# Nanobody swaps at a helical site on a Frondihabitans restriction endonuclease

An alanine on a target helix sat at the centre of this site, with nanobody side chains gathered around it and a serine hydrogen-bonded to its backbone. The target was a restriction endonuclease from an unclassified Frondihabitans. All structures and changes in binding described here were predicted by computation, and none was measured.

Target sequence: MAMGDSSNSSSGMQFRSGVVDFLEASGVPVERVKSPGRFKLSEAISEDRPRGDIQGVEGWVINTRARPLNTIAQGDDEAKRDAEHDGAPYAATIWRRPGGKLKDSLVVLDISAFSDLLRRDLERVEL

Starting nanobody: QVQLVESGGGLVQPGRSLRLSCAASGYNIRNSLLAWYRQAPGKQRELVASINSKYETIYADSVKGRFTISRDNGKNTVYLQMNSLKPEDTAVYYCNVVDEGYWGQGTQVTVSS

The two are predicted to dock like this:
């Protein structure tokens, strides 16, 4: 019957579009993808095809999910597999918060990626 | 009920200027990230400019130096001043309260000789 909220569903595509808008307006160099999304492309996935729902951010796979939050671990696994495929050191999944606004979206990283980001934010580059 | 109403679009010759306005009601824009986007037929929506609550601005490369985004929190309004318009600027222009995902209905800008 009803499909879960994923990046390829109507609700999932709307959420992804909003996340792209937010990141772009915040100064993140995102690219809008003309293709429907990675679900439609999974049957033709190749090593030369970038994965990740959001493109243009060097070194990252960024996926979006509008499905129930009790699947967060599965989403993290999916993003990490996509990052391994792309050779990207970082994977993140951006989750729609039920009842929340776009700015309330949740970002899930593993603790290794989070530690790297914190260290870089706290370091001073004196050049 | 939140409404964003764009105005100021129209048909102009290349090299002319237009000023777009987006008046918000039912929502206070003071602390919001605000943006103008545009979409031409057959193309994806693209960011034109954004301005945050600290008045820091971002512009698409294609409009930098020609367009200026501004905000008047007292009038609950965001503006886009568009100078030196080119045919490539032809699109529907939308204002957006980015952190909420609120969109206006759009205003058409057509640049044609």
């Amino acid at each position: 019957m009803a499909m879960g909220d994923s990046s390829n569903s109507s609700s999932g595509m709307q959420f992804r579009s909003g996340v792209v808008d937010f990141l772009e307006a915040s100064g993140v160099p995102v690219e809008r993808v003309k293709s429907p999304g990675r679900f439609k492309l999974s049957e033709a996935i190749s090593e030369d095809r970038p994965r990740g729902d959001i493109q243009g951010v060097e070194g990252w796979v960024i996926n979006t999910r509008a499905r129930p939050l009790n699947t967060i671990a599965q989403g993290d696994d999916e993003a990490k597999r996509d990052a391994e495929h792309d050779g990207a050191p970082y994977a993140a999944t951006i989750w729609r918060r039920p009842g929340g606004k776009l700015k309330d979206s949740l970002v899930v990283l593993d603790i290794s990626a989070f530690s790297d980001l914190l260290r870089r934010d706290l370091e001073r580059v004196e050049l | 009920q939140v409404q964003l109403v764009e105005s100021g679009g129209g048909l102009v010759q290349p090299g002319r200027s237009l000023r777009l306005s987006c008046a918000a009601s039912g929502y206070n824009i003071r602390n919001s990230l605000l943006a103008w986007y545009r979409q031409a037929p057959g193309k994806q929506r693209e960011l034109v400019a954004s301005i945050n609550s600290k008045y820091e601005t971002i512009y698409a490369d294609s409009v930098k130096g020609r367009f200026t985004i501004s905000r008047d929190n007292g009038k609950n309004t965001v503006y886009l001043q568009m100078n030196s318009l080119k045919p490539e600027d032809t699109a529907v222009y939308y204002c957006n309260v980015v952190d909420e995902g609120y969109w206006g209905q759009g205003t058409q800008v057509t640049v044609s000789s």

Numbering runs sequentially along each chain and follows no antibody scheme. The alanine was target A25, surrounded by the binder's L33 (CDR1), L47 (framework), S50 (CDR2) and V98 (CDR3). Its helix also presented the aromatic F22 and the acidic D21 and E24. Nearby, target K101 and K103 formed salt bridges with binder E100, while framework residues Y37, R45 and W103 met target D21.

Each candidate carried one or more swaps in the nanobody and was compared with the baseline, the best design up to that point.

## S50M + I58N

Swapping S50M + I58N into CDR2 was predicted to be severely damaging. Binder S50 had hydrogen-bonded to the backbone of target A25, and I58 had rested against target S26. The candidate could not be placed reliably on the target. Methionine lacks serine's hydroxyl and asparagine is more polar than isoleucine, so either swap could have been responsible.

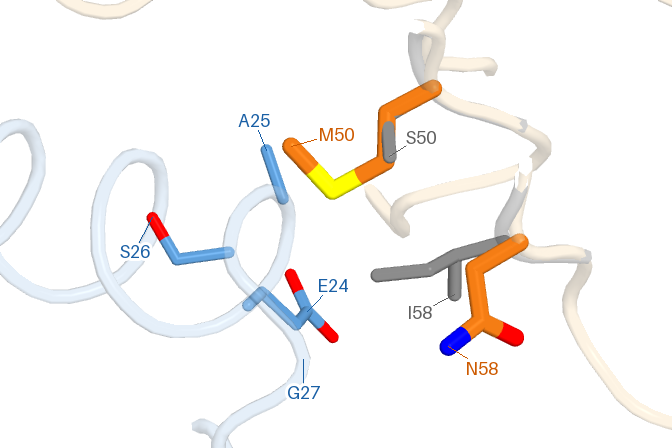
S50M + I58N laid onto the baseline pose, with old side chains in gray, new ones in orange, and target E24, A25, S26 and G27 in blue. These views use one predicted model apiece and draw its polar contacts as dashes; the text goes by what most predictions agree on, which may be fewer bonds.

## L33E + A35G + I58L + Y102A

The prediction for L33E + A35G + I58L + Y102A was strongly damaging, and no dependable complex emerged. Binder L33 had lain against target A25 and I58 against target S26, whereas A35 and Y102 had only grazed target A25 and K101, respectively. Putting a carboxylate against alanine's methyl group was a plausible cost, but the swaps were not separated.

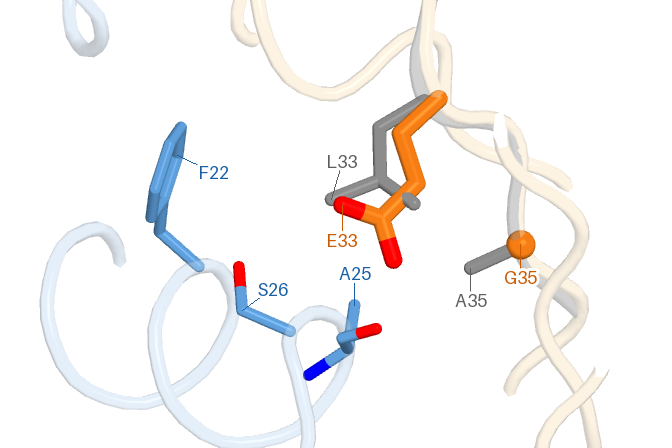
L33E and A35G superimposed on the baseline pose beside target F22, A25 and S26.

## L33F + D99R

Together, L33F + D99R were predicted to be highly damaging. In CDR3, D99 had lain against target K103 and shared a backbone hydrogen bond with it. Arginine would bring a positive charge toward that lysine, and phenylalanine at 33 might crowd target A25. Both explanations remained inferences, because the candidate had no trustworthy bound position.

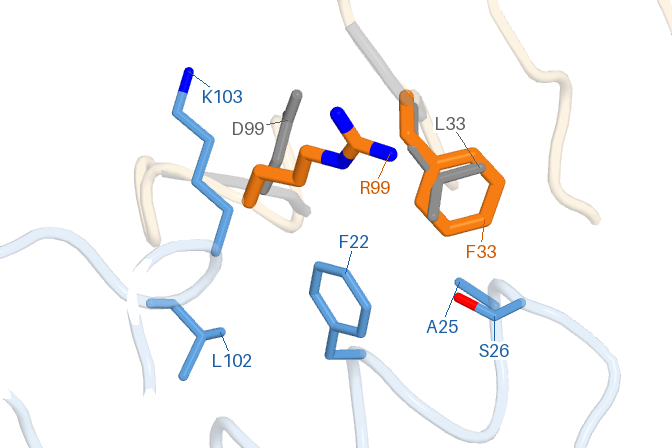
D99R and L33F placed on the baseline pose near target F22, A25, L102 and K103.

## G101Q

G101Q, in CDR3, was predicted to be advantageous and became the baseline. The glycine had scarcely reached target L102, whereas glutamine packed against both G18 and L102 of the target, probably filling space that had been empty.

Elsewhere, binder L33 gained contact with target F22, and V98 with target D21. The framework gave up Q44's packing against target R32 and R45's hydrogen bond to target S17.

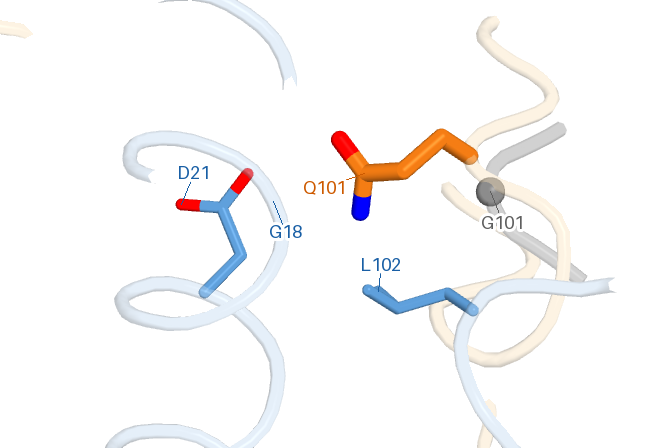
G101Q with target G18, D21 and L102.

## V98N

On the new baseline, V98N was predicted to be very damaging. This CDR3 valine had covered target D21, F22 and A25, and with asparagine the model found no convincing arrangement. The likely cost was the removal of nonpolar packing against the helix, with nothing else in that version of the loop to replace it.

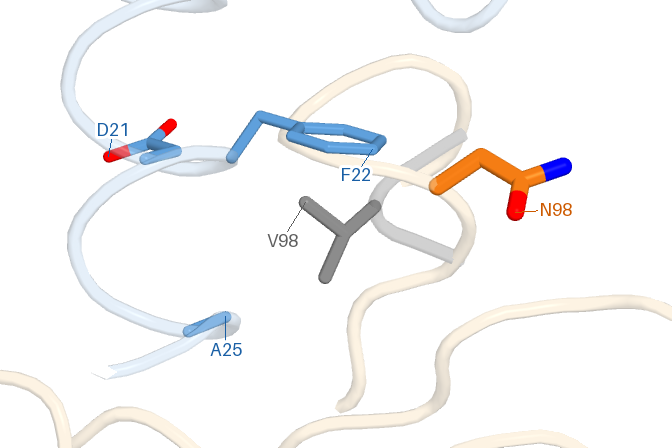
V98N overlaid on the baseline pose at target D21, F22 and A25.

## I58V

The CDR2 swap I58V was predicted to be tolerated, with essentially no change, and was not carried forward. Isoleucine had touched target S26, while valine, shorter by one carbon, touched the adjacent target G27. One branched nonpolar side chain apparently served as well as the other at the end of the helix.

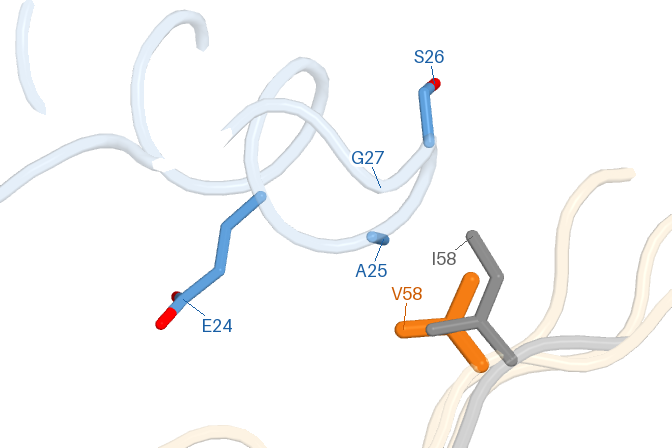
I58V beside target E24, A25, S26 and G27.

## Y27D + V98N + D99I + E100D

The combination Y27D + V98N + D99I + E100D was predicted to be advantageous, and all four swaps entered the baseline. The nanobody shifted on the target, and its CDR3 positions traded roles. N98 lay against target K103, where D99 had previously packed and made a backbone hydrogen bond. I99 took over target D21 and F22 from V98 and also reached target L102.

D100 kept the contact that E100 had with target K101, adding packing against target L102 and a hydrogen bond to its backbone. CDR1 position 27 had no stable contact before or after. In the framework, Y37 lost its packing and R45 its salt bridge with target D21, but R45 also escaped the like charge of target R32.

No single swap could take the credit. Still, V98N had been damaging alone, which suggested that asparagine became acceptable once a neighbour supplied the nonpolar contact with the helix.

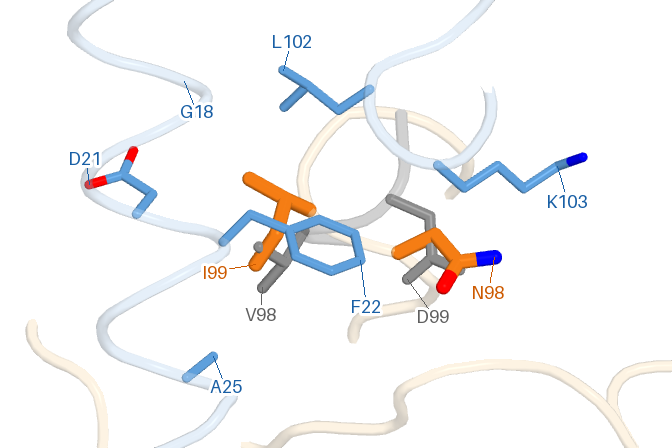
D99I and V98N among target G18, D21, F22, A25, L102 and K103.

## I99L

I99L was predicted to be severely damaging. Isoleucine had fitted against target D21, F22 and L102, but the leucine candidate had no secure placement. The two side chains are equal in size and differ in where they branch, so this CDR3 position seemed to depend on shape as well as hydrophobicity.

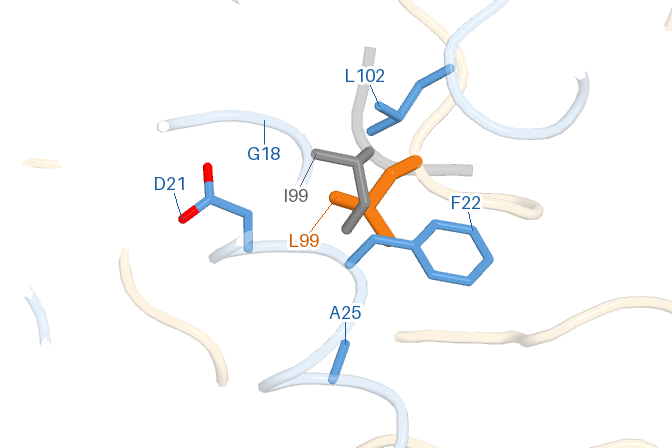
I99L facing target G18, D21, F22, A25 and L102.

## I58A

For I58A, the predicted effect was strongly damaging. In this baseline, binder I58 rested on target G27, and trimming it to a methyl group left the complex uncertain. Since valine had been tolerated earlier, alanine was probably too short to maintain contact just beyond the helix.

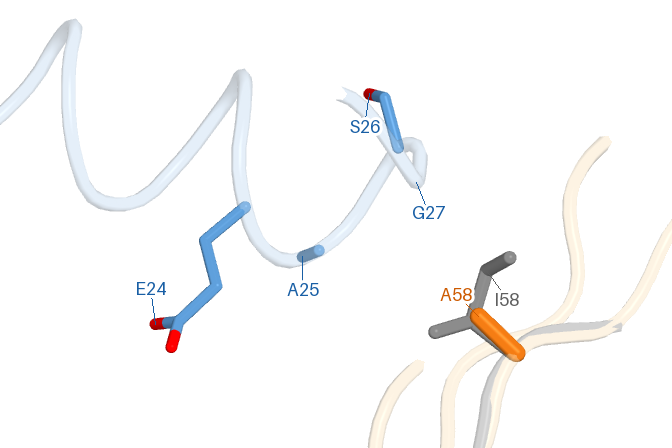
I58A mapped onto the baseline pose near target E24, A25, S26 and G27.

## S50L + N98Q

Pairing S50L + N98Q was predicted to be highly damaging, with no credible binding geometry. Leucine could not reproduce serine's hydrogen bond to the target A25 backbone and needed more room. Glutamine kept the amide of N98 but extended it, possibly upsetting the fit against target K103. Their separate costs were unknown.

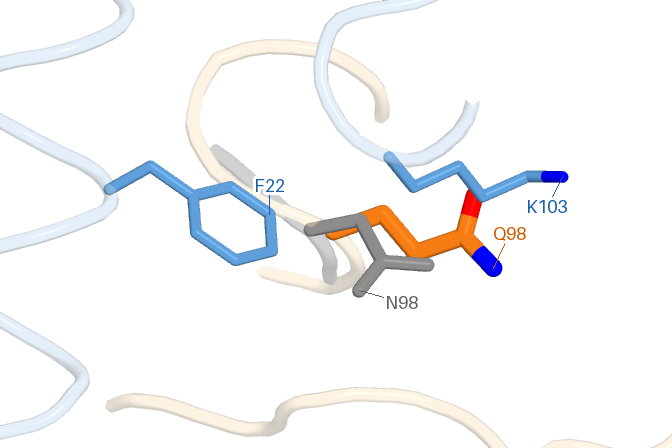
N98Q laid onto the baseline pose with target F22 and K103.

## S50F + D100L

The candidate carrying S50F + D100L was predicted to be very damaging to binding and could not be positioned with confidence. Each swap removed a side chain that had hydrogen-bonded to the target backbone, S50 at target A25 and D100 at target L102. Nonpolar replacements could supply neither bond, and the phenyl ring may also have been too bulky.

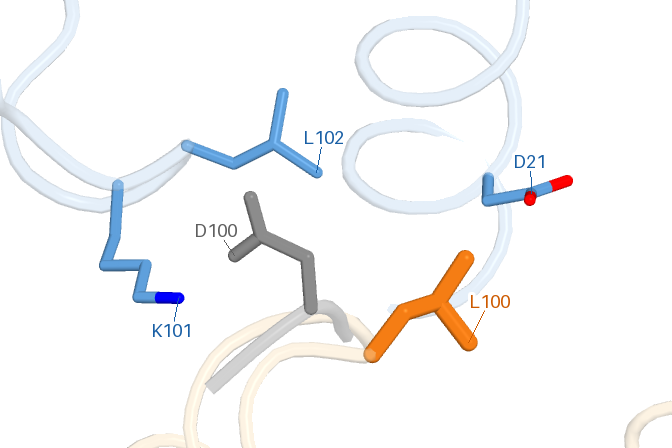
D100L superimposed on the baseline pose near target D21, K101 and L102.

## N28T

In CDR1, N28T was predicted to be tolerated and roughly neutral, so the baseline kept N28. Neither asparagine nor threonine made lasting contact with the target, consistent with a position outside the interface.

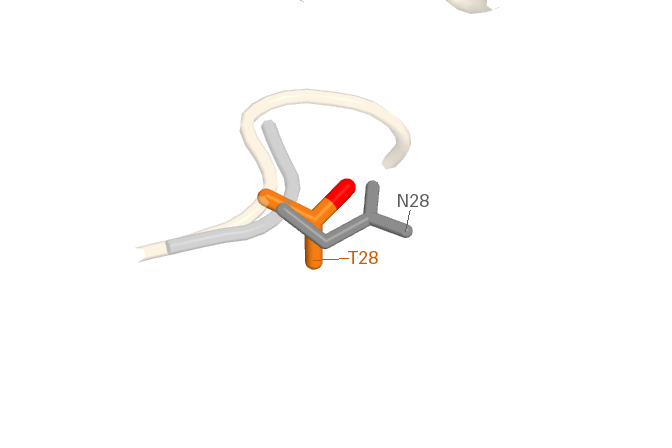
N28T, with no target residue near enough to be drawn.

## D100K

Reversing a CDR3 charge with D100K was predicted to be severely damaging. Aspartate had nestled against target K101 and L102 and hydrogen-bonded to the latter's backbone. No reliable complex was obtained with lysine. Its longer side chain cannot accept a hydrogen bond when charged, and it may also have been repelled by target K101.

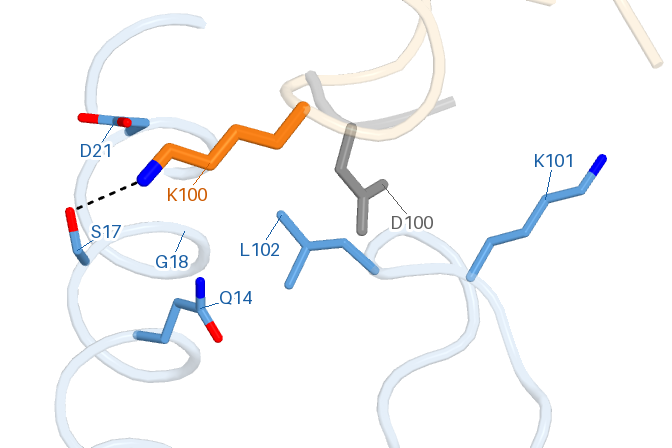
D100K with target Q14, S17, G18, D21, K101 and L102.

## S50G

S50G alone was predicted to be strongly damaging, leaving the nanobody without a well-defined position. Glycine removed the side chain that had touched target A25 and bonded to its backbone. Crowding could not explain this loss, which pointed to a contribution from serine itself, although glycine might also have loosened CDR2.

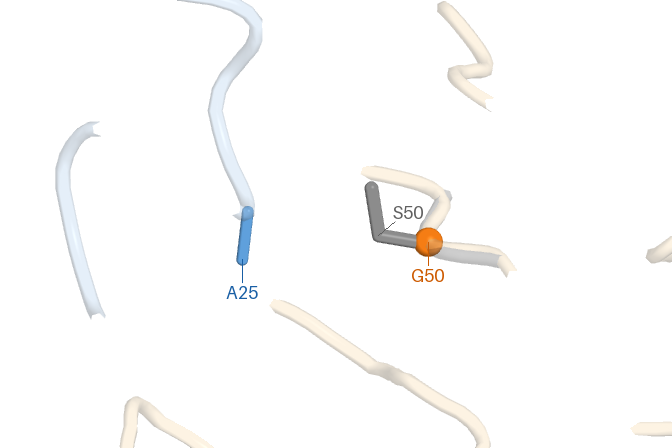
S50G placed on the baseline pose next to target A25.

## D100V

The model predicted D100V to be highly damaging and offered no firm binding arrangement. Valine is close to aspartate in size, but its side chain can neither bond to the target L102 backbone nor complement the charge of target K101. Taken with D100K, this suggested that losing the carboxylate was costly even without introducing a positive charge.

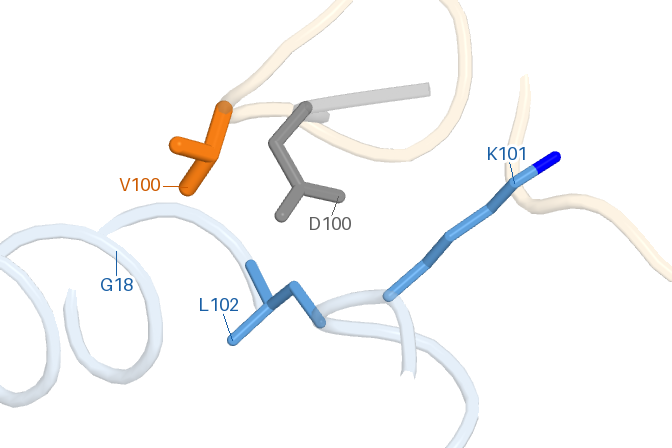
D100V beside target G18, K101 and L102.

## S50I + N98F

With S50I + N98F, the predicted outcome was very damaging. Larger nonpolar groups replaced the serine bonded to target A25 and the asparagine lying against target K103, and the candidate's placement became unreliable. The result matched the other losses involving position 50, so it said little about phenylalanine at 98 by itself.

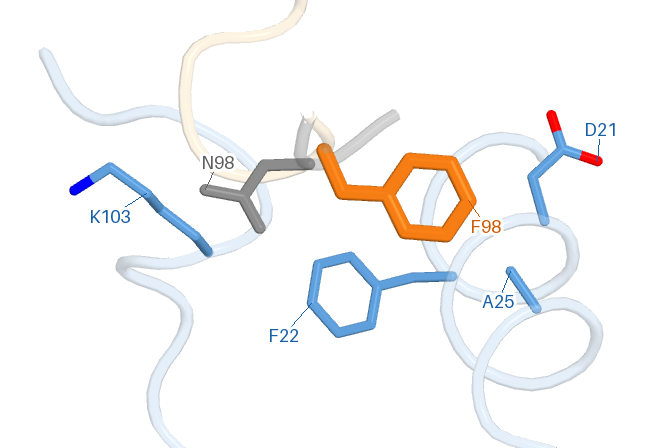
N98F overlaid on the baseline pose among target D21, F22, A25 and K103.

## N31D + I58V

N31D + I58V was predicted to be advantageous, and both swaps joined the baseline. Valine at 58 rested on target G27 just as isoleucine had, while CDR1 position 31 had no persistent target contact in either form. The contacts did not explain the gain. The earlier neutral result for I58V hinted at a role for N31D, but that comparison came before the pose shifted.

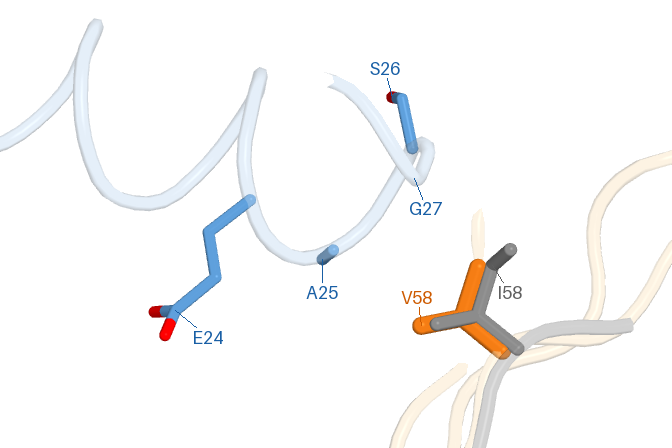
I58V alongside target E24, A25, S26 and G27.

## L33T + S50T + E56L + V58T

As a set, L33T + S50T + E56L + V58T was predicted to be severely damaging, with no dependable structure for the complex. Threonine added polarity where L33 had covered target F22 and A25 and where V58 had met target G27. At 50 it kept a hydroxyl but added a methyl group near target A25. Binder E56 had made no regular contact. The loss could not be assigned to any one swap.

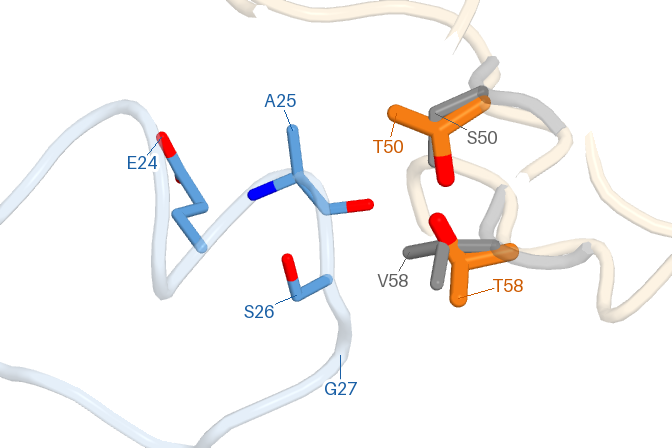
V58T and S50T mapped onto the baseline pose by target E24, A25, S26 and G27.

## N98V + I99D

Restoring two starting residues with N98V + I99D was predicted to be damaging, and the baseline stood. V98 returned to target D21, F22 and A25, and D99 to target K103. Binder D100, though unchanged, lost both its packing and its hydrogen bond with target L102. The N98 and I99 pair therefore appeared to help partly by holding the next residue in place.

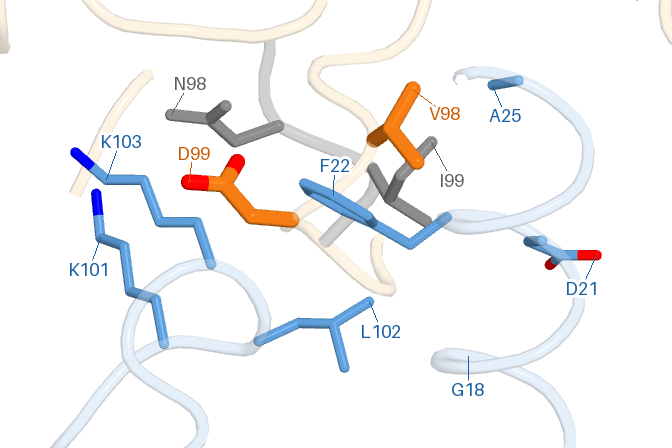
I99D and N98V with target D21, F22, A25, K101, L102 and K103.

## The resulting design

The best design overall carried Y27D + N31D + I58V + V98N + D99I + E100D + G101Q. It was predicted to bind far better than the starting nanobody, and its interface was modelled with confidence.

Final nanobody: QVQLVESGGGLVQPGRSLRLSCAASGDNIRDSLLAWYRQAPGKQRELVASINSKYETVYADSVKGRFTISRDNGKNTVYLQMNSLKPEDTAVYYCNVNIDQYWGQGTQVTVSS

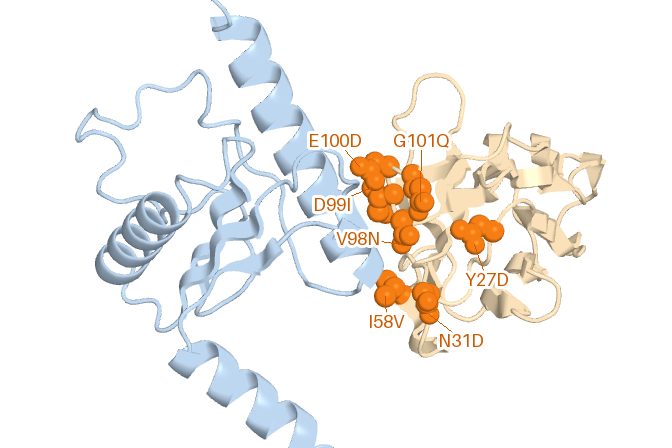
The whole final complex, with the target in pale blue, the binder in pale orange and the side chains that differ from the start as orange spheres.

## What this target wants from a binder

Around target A25, the predictions favored a small hydrogen-bonding residue flanked by aliphatic side chains. Binder S50 bonded to the alanine's backbone, with L33 against target F22 and A25 and L47 against target E24 and A25. Every candidate that replaced S50 or L33 fared much worse, although only S50G was tested alone. Position 58 suited valine or isoleucine against target G27.

In CDR3, they favored isoleucine at 99 against target D21, F22 and L102, paired with asparagine at 98 against target K103. Aspartate at 100 lay beside target K101 and bonded to the backbone of target L102. Glutamine was preferred to glycine at 101, though its partners changed from target G18 and L102 to target K103 in the final model.

The predictions argued against glycine at 50, alanine at 58, leucine at 99, and lysine or valine at 100, and less directly against larger residues at 50. They also favored treating positions 98 to 100 as a unit, since asparagine at 98 worked only in a loop that kept a branched nonpolar side chain against target F22.